Reading a nanobody interface against a Pandoraea DUF5076 protein

The target is a DUF5076 domain-containing protein from Pandoraea, possibly a single domain of it: MHECPIPDSVMYDEDAVEMLRVWTADQTMYCSMKIGMYQESKLLSEEAIWGVILADVARQVSTTLQQNYPRTDTDSLTLVRDHFLQELSTPTAIPSDSASQQHH

The starting binder is a nanobody: QVQLVETGGGLVQAGGSLRLSCAASGNIDSSYVMGWFRQAPGKQRELVAAITGGGTIYYADSVKGRFTISRDNTKGSVYLQMNSLKPEDTAVYYCAAENLYPPRSLRTYWGRGTQVTVSS

Predicted complex (target, then binder):
């Protein structure tokens, strides 16, 4: 098993919760996650809180990338964000050159 | 222990403006989400606006375009600017805060509330 280490700060916090575990194996990606833990939140939906969590992951990945593999053309966060949004996006129903882009 | 104290409520004519302030005591930092709820007589308490420590904002549809939430992380304060007030905005307004991390320790802190009355 090639798994990421548990951060030291987390190992000594008895209230700590692992929210997400991501594996790449067998030509695909597997996730396990704790859903429902924020259903009692009054200020944000659990969807919004997962948005905050994922954005923090994107920022931490980007910071580590820039520190270890510095870029001179653009910053790593801009690239991560733009590709993330592109992967989440669905094609529009009416493409500028074809209304049938979603066919086939 | 977190204590929240609202100020700035009062009586205002329809179309007017009020600014609510919420001061926090205790260890409120950017890990907290803060926001405002309101409760009109005979109705359930409803979320009005919320803001994360990073500045992400939510508004209820009924107040979008009229209310603005902001926060000062160094003071642990949150504010609600209420413009174009309507009689249906009449309610007790409560400041709230939640520490989202970790979810096993999730709890909501509430202020005592401040009355906002909008007359026609």
């Amino acid at each position: 098993m090639h798994e990421c280490p548990i951060p030291d700060s987390v190992m000594y916090d008895e209230d700590a919760v692992e929210m997400l575990r991501v594996w790449t194996a067998d030509q695909t990606m597997y996730c396990s996650m704790k859903i429902g833990m924020y259903q009692e939140s009054k200020l944000l939906s659990e969807e919004a809180i997962w948005g905050v969590i994922l954005a923090d992951v994107a920022r931490q990945v980007s910071t580590t990338l820039q520190q270890n593999y510095p870029r001179t053309d653009t910053d790593s966060l801009t690239l991560v964000r733009d590709h993330f949004l592109q992967e989440l996006s669905t094609p529009t129903a009416i493409p500028s050159d074809s209304a049938s882009q979603q066919h086939h | 222990q977190v204590q929240l104290v609202e100020t700035g409520g009062g009586l205002v004519q329809a179309g007017g403006s009020l600014r609510l302030s919420c001061a926090a005591s205790g260890n409120i930092d950017s890990s907290y989400v803060m926001g405002w709820f309101r409760q009109a007589p005979g109705k359930q308490r409803e979320l009005v606006a919320a803001i994360t420590g990073g500045g992400t904002i939510y508004y209820a549809d009924s107040v979008k375009g009229r209310f603005t939430i902001s926060r000062d992380n160094t003071k642990g304060s949150v504010y609600l600017q209420m413009n174009s007030l309507k009689p249906e905005d009449t309610a007790v307004y409560y400041c709230a805060a939640e520490n989202l991390y970790p979810p096993r320790s999730l709890r909501t802190y509430w202020g005592r509330g401040t009355q906002v009355t909008v007359s026609s």

Residues are numbered sequentially along each chain, not by an antibody scheme. Every structure and binding effect here is predicted by computation, not measured.

The site is mostly loops. The target's Lys42, Leu43 and Leu44 lie against the binder's framework, CDR1 and CDR2, while binder Glu98 hydrogen-bonds to Ser41 and the Lys42 backbone. The rest of CDR3 reaches the target's acidic Asp15, a largely hydrophobic patch of Val17, Met19, Met37 and Tyr38, and Ile49 on a helix. All mutations are in the binder, each made on the current lead, which is initially the starting design.

The first variant combines Val33 to Phe with Pro103 to Leu, and the prediction is that binding goes down. Val33, in CDR1, touches the target's Leu43 and Leu44, and Pro103, in CDR3, rests on the hydrophobic patch. The variant cannot be placed reliably on the target, so its contacts are unknown and neither mutation can be singled out.

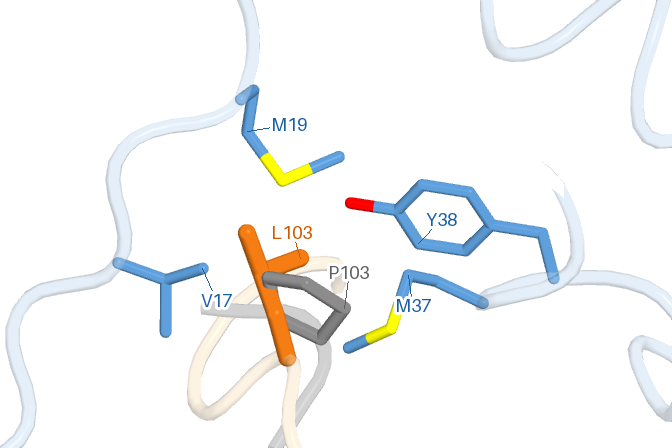
Pro103 to Leu beside target Val17, Met19, Met37 and Tyr38, with the old side chain gray, the new one orange and target residues blue. Here and below, any dashes link polar atoms that lie close in one sampled model; a bond that most other predictions lack is treated as absent in the text.

With Leu100 to Ile, the predicted affinity rises. This CDR3 position keeps its backbone hydrogen bond to target Tyr38 and its contact with Ile49, and now also reaches Val52. Isoleucine is the same size as leucine but branches nearer the backbone, which probably suits this hydrophobic helix face. The variant becomes the current lead.

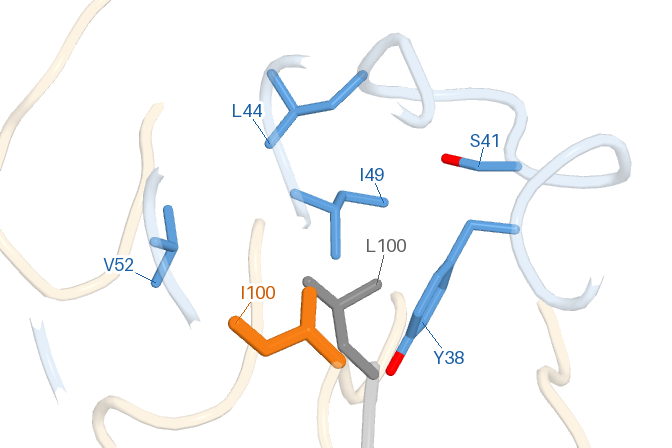
Leu100 to Ile with target Tyr38, Ile49 and Val52.

Due to Val33 to Trp and Arg104 to Tyr together, the modelled interaction is severely undermined. In the lead, Val33 meets target Leu43 and Leu44, while Arg104, in CDR3, forms a salt bridge and a backbone hydrogen bond with target Asp15. No trustworthy binding geometry emerges for the variant. Crowding at 33 and lost charge at 104 are both plausible causes, and the lead stays.

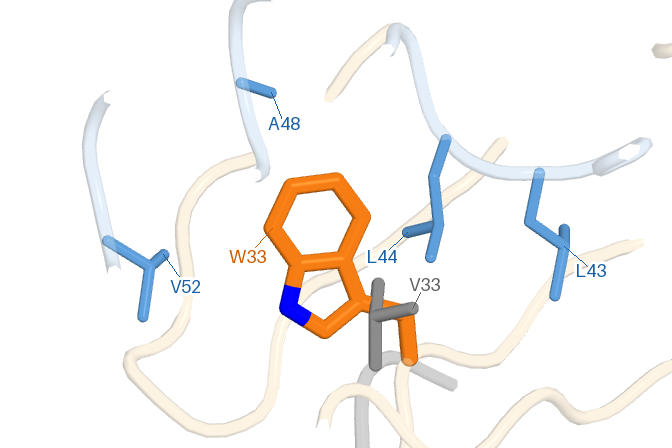
Val33 to Trp near target Leu43, Leu44, Ala48 and Val52.

Against the current lead, Pro102 to Arg is predicted to make a better binder. Proline touches target Met37, whereas arginine forms a salt bridge with Asp13, plausibly a good trade beside an acidic loop. Other contacts shift too: binder Pro103 gains target Val17 and Met37, and Tyr58 gains Ala48, while Tyr101 leaves Ile53 and Arg104 loses its backbone bond to Asp15. Arg102 is carried forward.

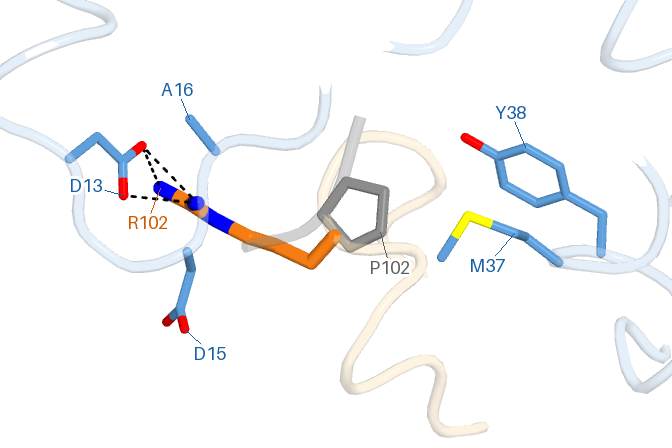
Pro102 to Arg with target Asp13, Asp15 and Met37.

For Tyr58 to Val with Tyr101 to Met, the computed call is that binding is up. Tyr58, in CDR2, lies against target Leu44 and Ala48, but valine only grazes Leu44. Tyr101, in CDR3, brushes target Val52, and methionine has no stable partner. Elsewhere, binder Thr52 gains a contact with target Val52 and binder Ala96 loses one with Leu43. These contacts do not readily explain the gain, and neither mutation is tested alone. Both join the lead.

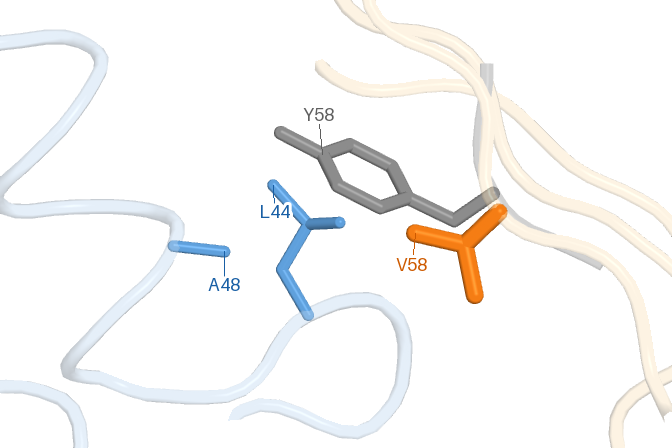
Tyr58 to Val beside target Leu44 and Ala48.

With Arg104 to Gln, the predicted affinity stays about where it was. In the present lead, arginine bridges to target Asp15, hydrogen-bonds to the Glu14 backbone and touches Val17. Glutamine gives up the polar bonds and rests against Val17 and Met37. Exposed salt bridges compete with water and can be worth little, as may be the case here. The lead is unchanged.

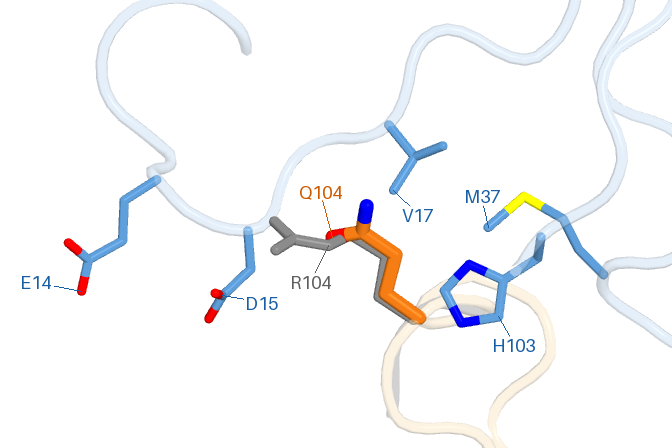
Arg104 to Gln with target Glu14, Asp15, Val17 and Met37.

Under Asp29 to Asn and Arg104 to Lys, the modelled interaction is essentially undisturbed. Position 29, in CDR1, has no lasting target contact in either form. Lysine retains only the contact with target Val17, and binder Thr52 slips off target Val52, both at no evident cost. Neither mutation is kept.

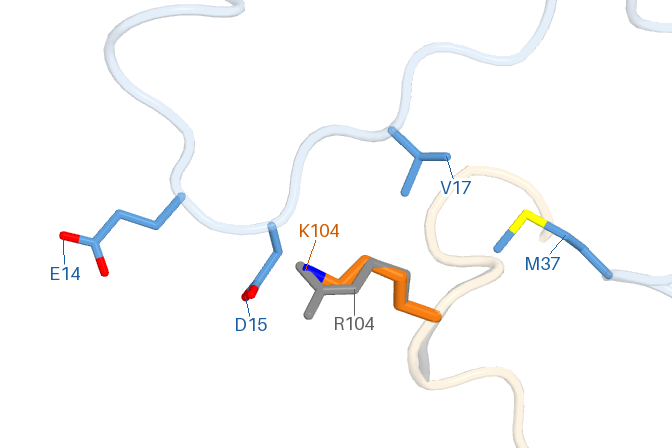
Arg104 to Lys near target Glu14, Asp15, Val17 and Met37.

Compared with the current lead, Pro103 to Thr is predicted to give a far poorer binder. Threonine keeps proline's contacts with target Val17, Met37 and Tyr38, and even adds Met19 and a hydrogen bond to Tyr38. Binder Arg104 gains contact with Asp15, while Thr52 loses target Val52. The contacts do not account for so large a drop. Proline's ring restricts the backbone, so it may be holding CDR3 in shape, and it stays.

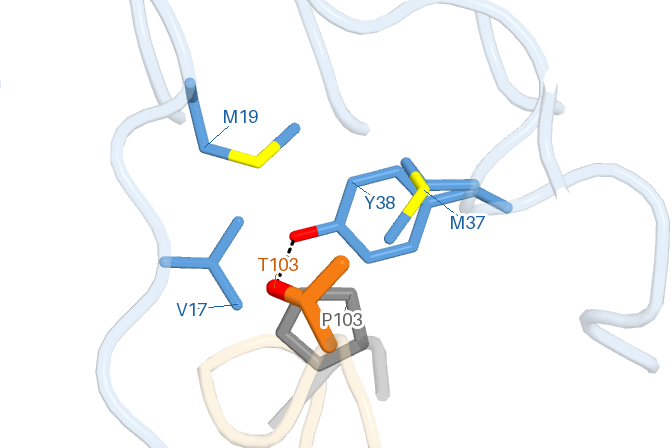
Pro103 to Thr against target Val17, Met19, Met37 and Tyr38.

For Arg104 to Lys with Ser105 to Asn, the prediction is that binding is about flat. This time lysine keeps the salt bridge to target Asp15 but loses Glu14 and Val17. Asparagine skims Asp15, where serine has no steady contact. Binder Arg102 also bridges to Asp15, and Thr52 loses target Val52. The acidic loop seems to accept several arrangements about equally, and the lead stands.

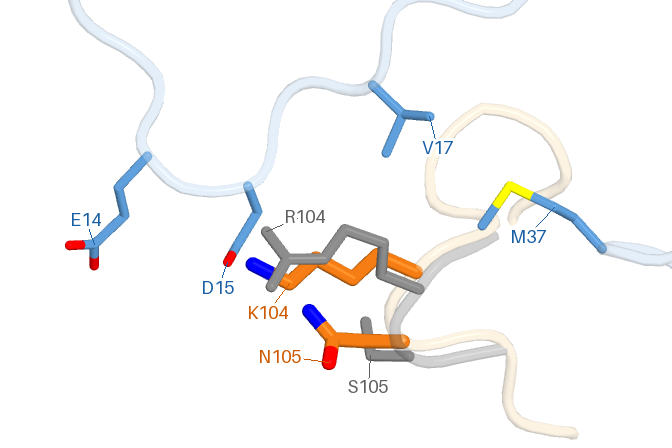
Arg104 to Lys and Ser105 to Asn with target Glu14, Asp15, Val17 and Met37.

With Arg102 to Tyr, the computed affinity falls. Tyrosine leans on target Asp15 but cannot replace the salt bridge to Asp13. Binder Leu106 also loses target Tyr38, and Thr52 loses target Val52. Since arginine outperforms both proline and tyrosine, positive charge is probably what this position needs, and Arg102 remains.

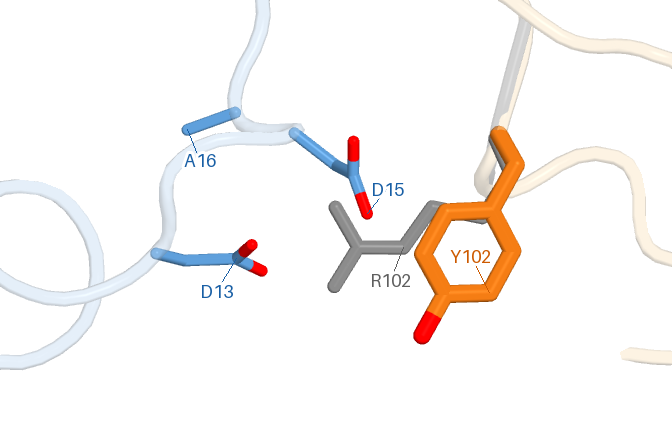
Arg102 to Tyr beside target Asp13, Asp15 and Ala16.

Due to Ile100 to Asn, the predicted interaction is weakened. The backbone hydrogen bond to target Tyr38 and the Ile49 contact survive, but both this residue and binder Thr52 lose target Val52. A polar amide is likely a poor match for the helix face. Like leucine, it misses Val52, so isoleucine is retained.

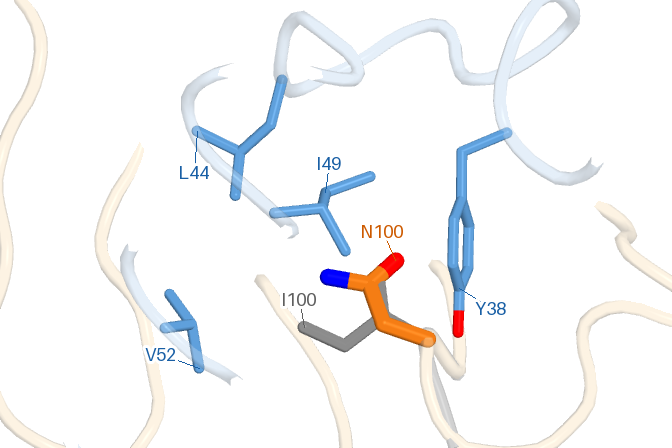
Ile100 to Asn with target Tyr38, Leu44, Ile49 and Val52.

Against the current lead, Arg107 to Lys is predicted to leave binding much the same. Although it lies in CDR3, neither side chain engages the target consistently, and the charge is preserved. Binder Thr52 again loses target Val52, so that contact appears to matter little. The lead is kept.

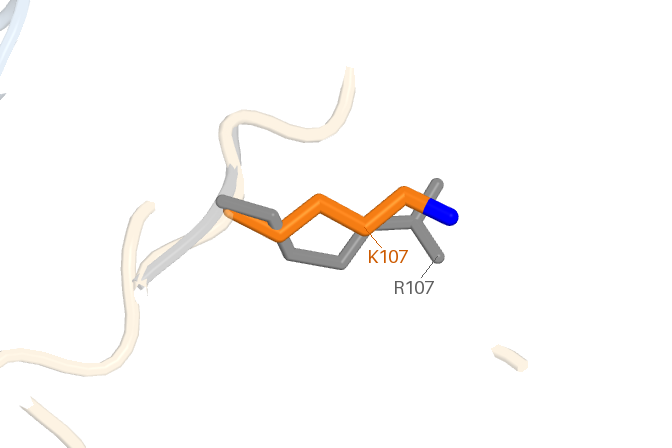
Arg107 to Lys, with no target residue close enough to draw.

For Pro103 to Leu, now on its own, the computed call is that binding is sharply down. Leucine covers target Val17, Met37 and Tyr38 and adds Met19, while binder Arg104 gains contact with Asp15. However, Arg102 loses its salt bridge to Asp13, and both Ile100 and Thr52 lose target Val52. Polar and hydrophobic replacements both fare badly, which supports the inference that proline shapes the loop. Pro103 stays.

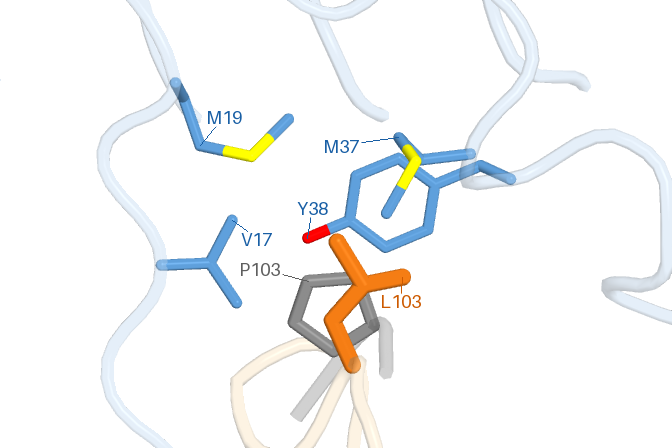
Pro103 to Leu against target Val17, Met19, Met37 and Tyr38.

With Arg104 to Lys alone, the expected affinity holds roughly steady. Lysine touches target Val17 without arginine's bonds to Glu14 and Asp15. As with glutamine, those bonds appear dispensable, and the lead does not change.

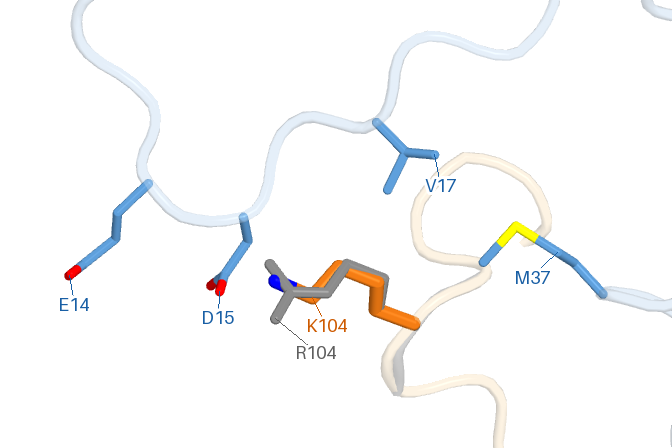
Arg104 to Lys with target Glu14, Asp15, Val17 and Met37.

Under Tyr32 to Trp and Arg107 to Lys, the modelled interaction is largely undisturbed. Neither position 32, in CDR1, nor position 107 holds a target contact before or after, and only the touch between binder Thr52 and target Val52 is lost. Neither mutation is adopted.

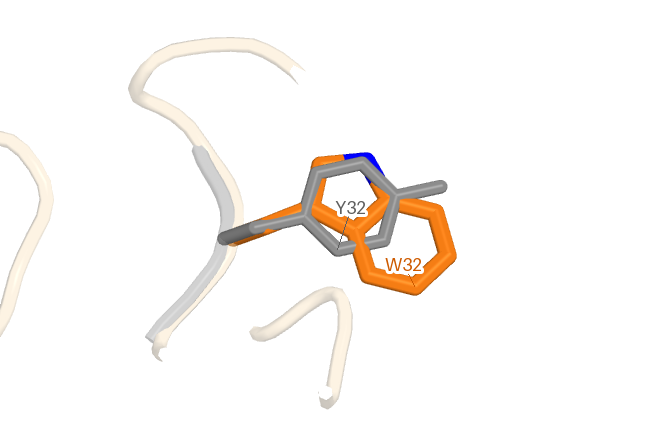
Tyr32 to Trp, with no target residue within drawing range.

Relative to the current lead, Tyr32 to Trp alone is predicted to give an equivalent binder. Neither ring makes lasting contact with the target, so the larger one presumably has nothing to bury against it. Tyr32 remains.

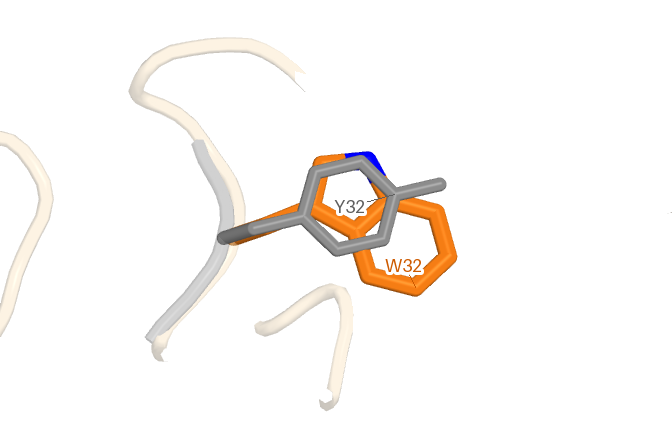
Tyr32 to Trp, with no target residue near enough to show.

The best design overall carries Tyr58 to Val, Leu100 to Ile, Tyr101 to Met and Pro102 to Arg. It is predicted to bind far better than the start, with moderate confidence in the modelled interface. Its sequence is: QVQLVETGGGLVQAGGSLRLSCAASGNIDSSYVMGWFRQAPGKQRELVAAITGGGTIVYADSVKGRFTISRDNTKGSVYLQMNSLKPEDTAVYYCAAENIMRPRSLRTYWGRGTQVTVSS

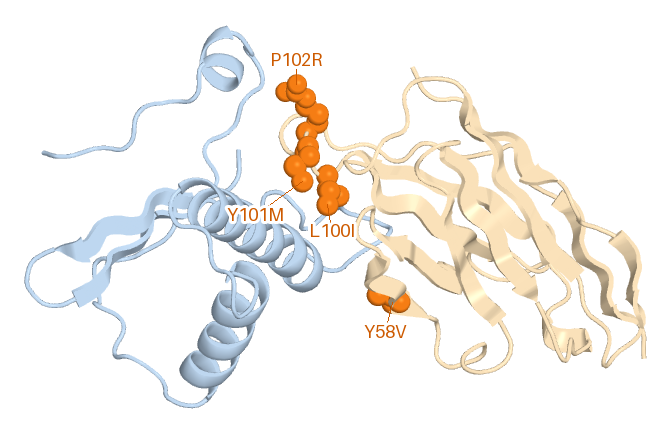
The final complex, target pale blue and binder pale orange, with side chains that differ from the start as orange spheres.

The predictions favor a binder whose CDR3 matches three neighboring target surfaces. They prefer isoleucine at 100 against Ile49 and Val52, arginine at 102 facing Asp13, and proline at 103 on Val17, Met37 and Tyr38. Binder Val33, Phe37, Ala50, Glu98, Leu106 and Thr108 form the rest of the interface, around target Ser41 to Leu44, though none is tested alone. Val58 and Met101 are favored as a pair. Position 104 accepts arginine, lysine or glutamine, and the mutations tried at 29, 32, 105 and 107 make little difference.

The predictions argue against replacing Pro103, putting a polar residue at 100 or removing the charge at 102. Large aromatics at 33 also call for caution, although they appear only alongside other mutations.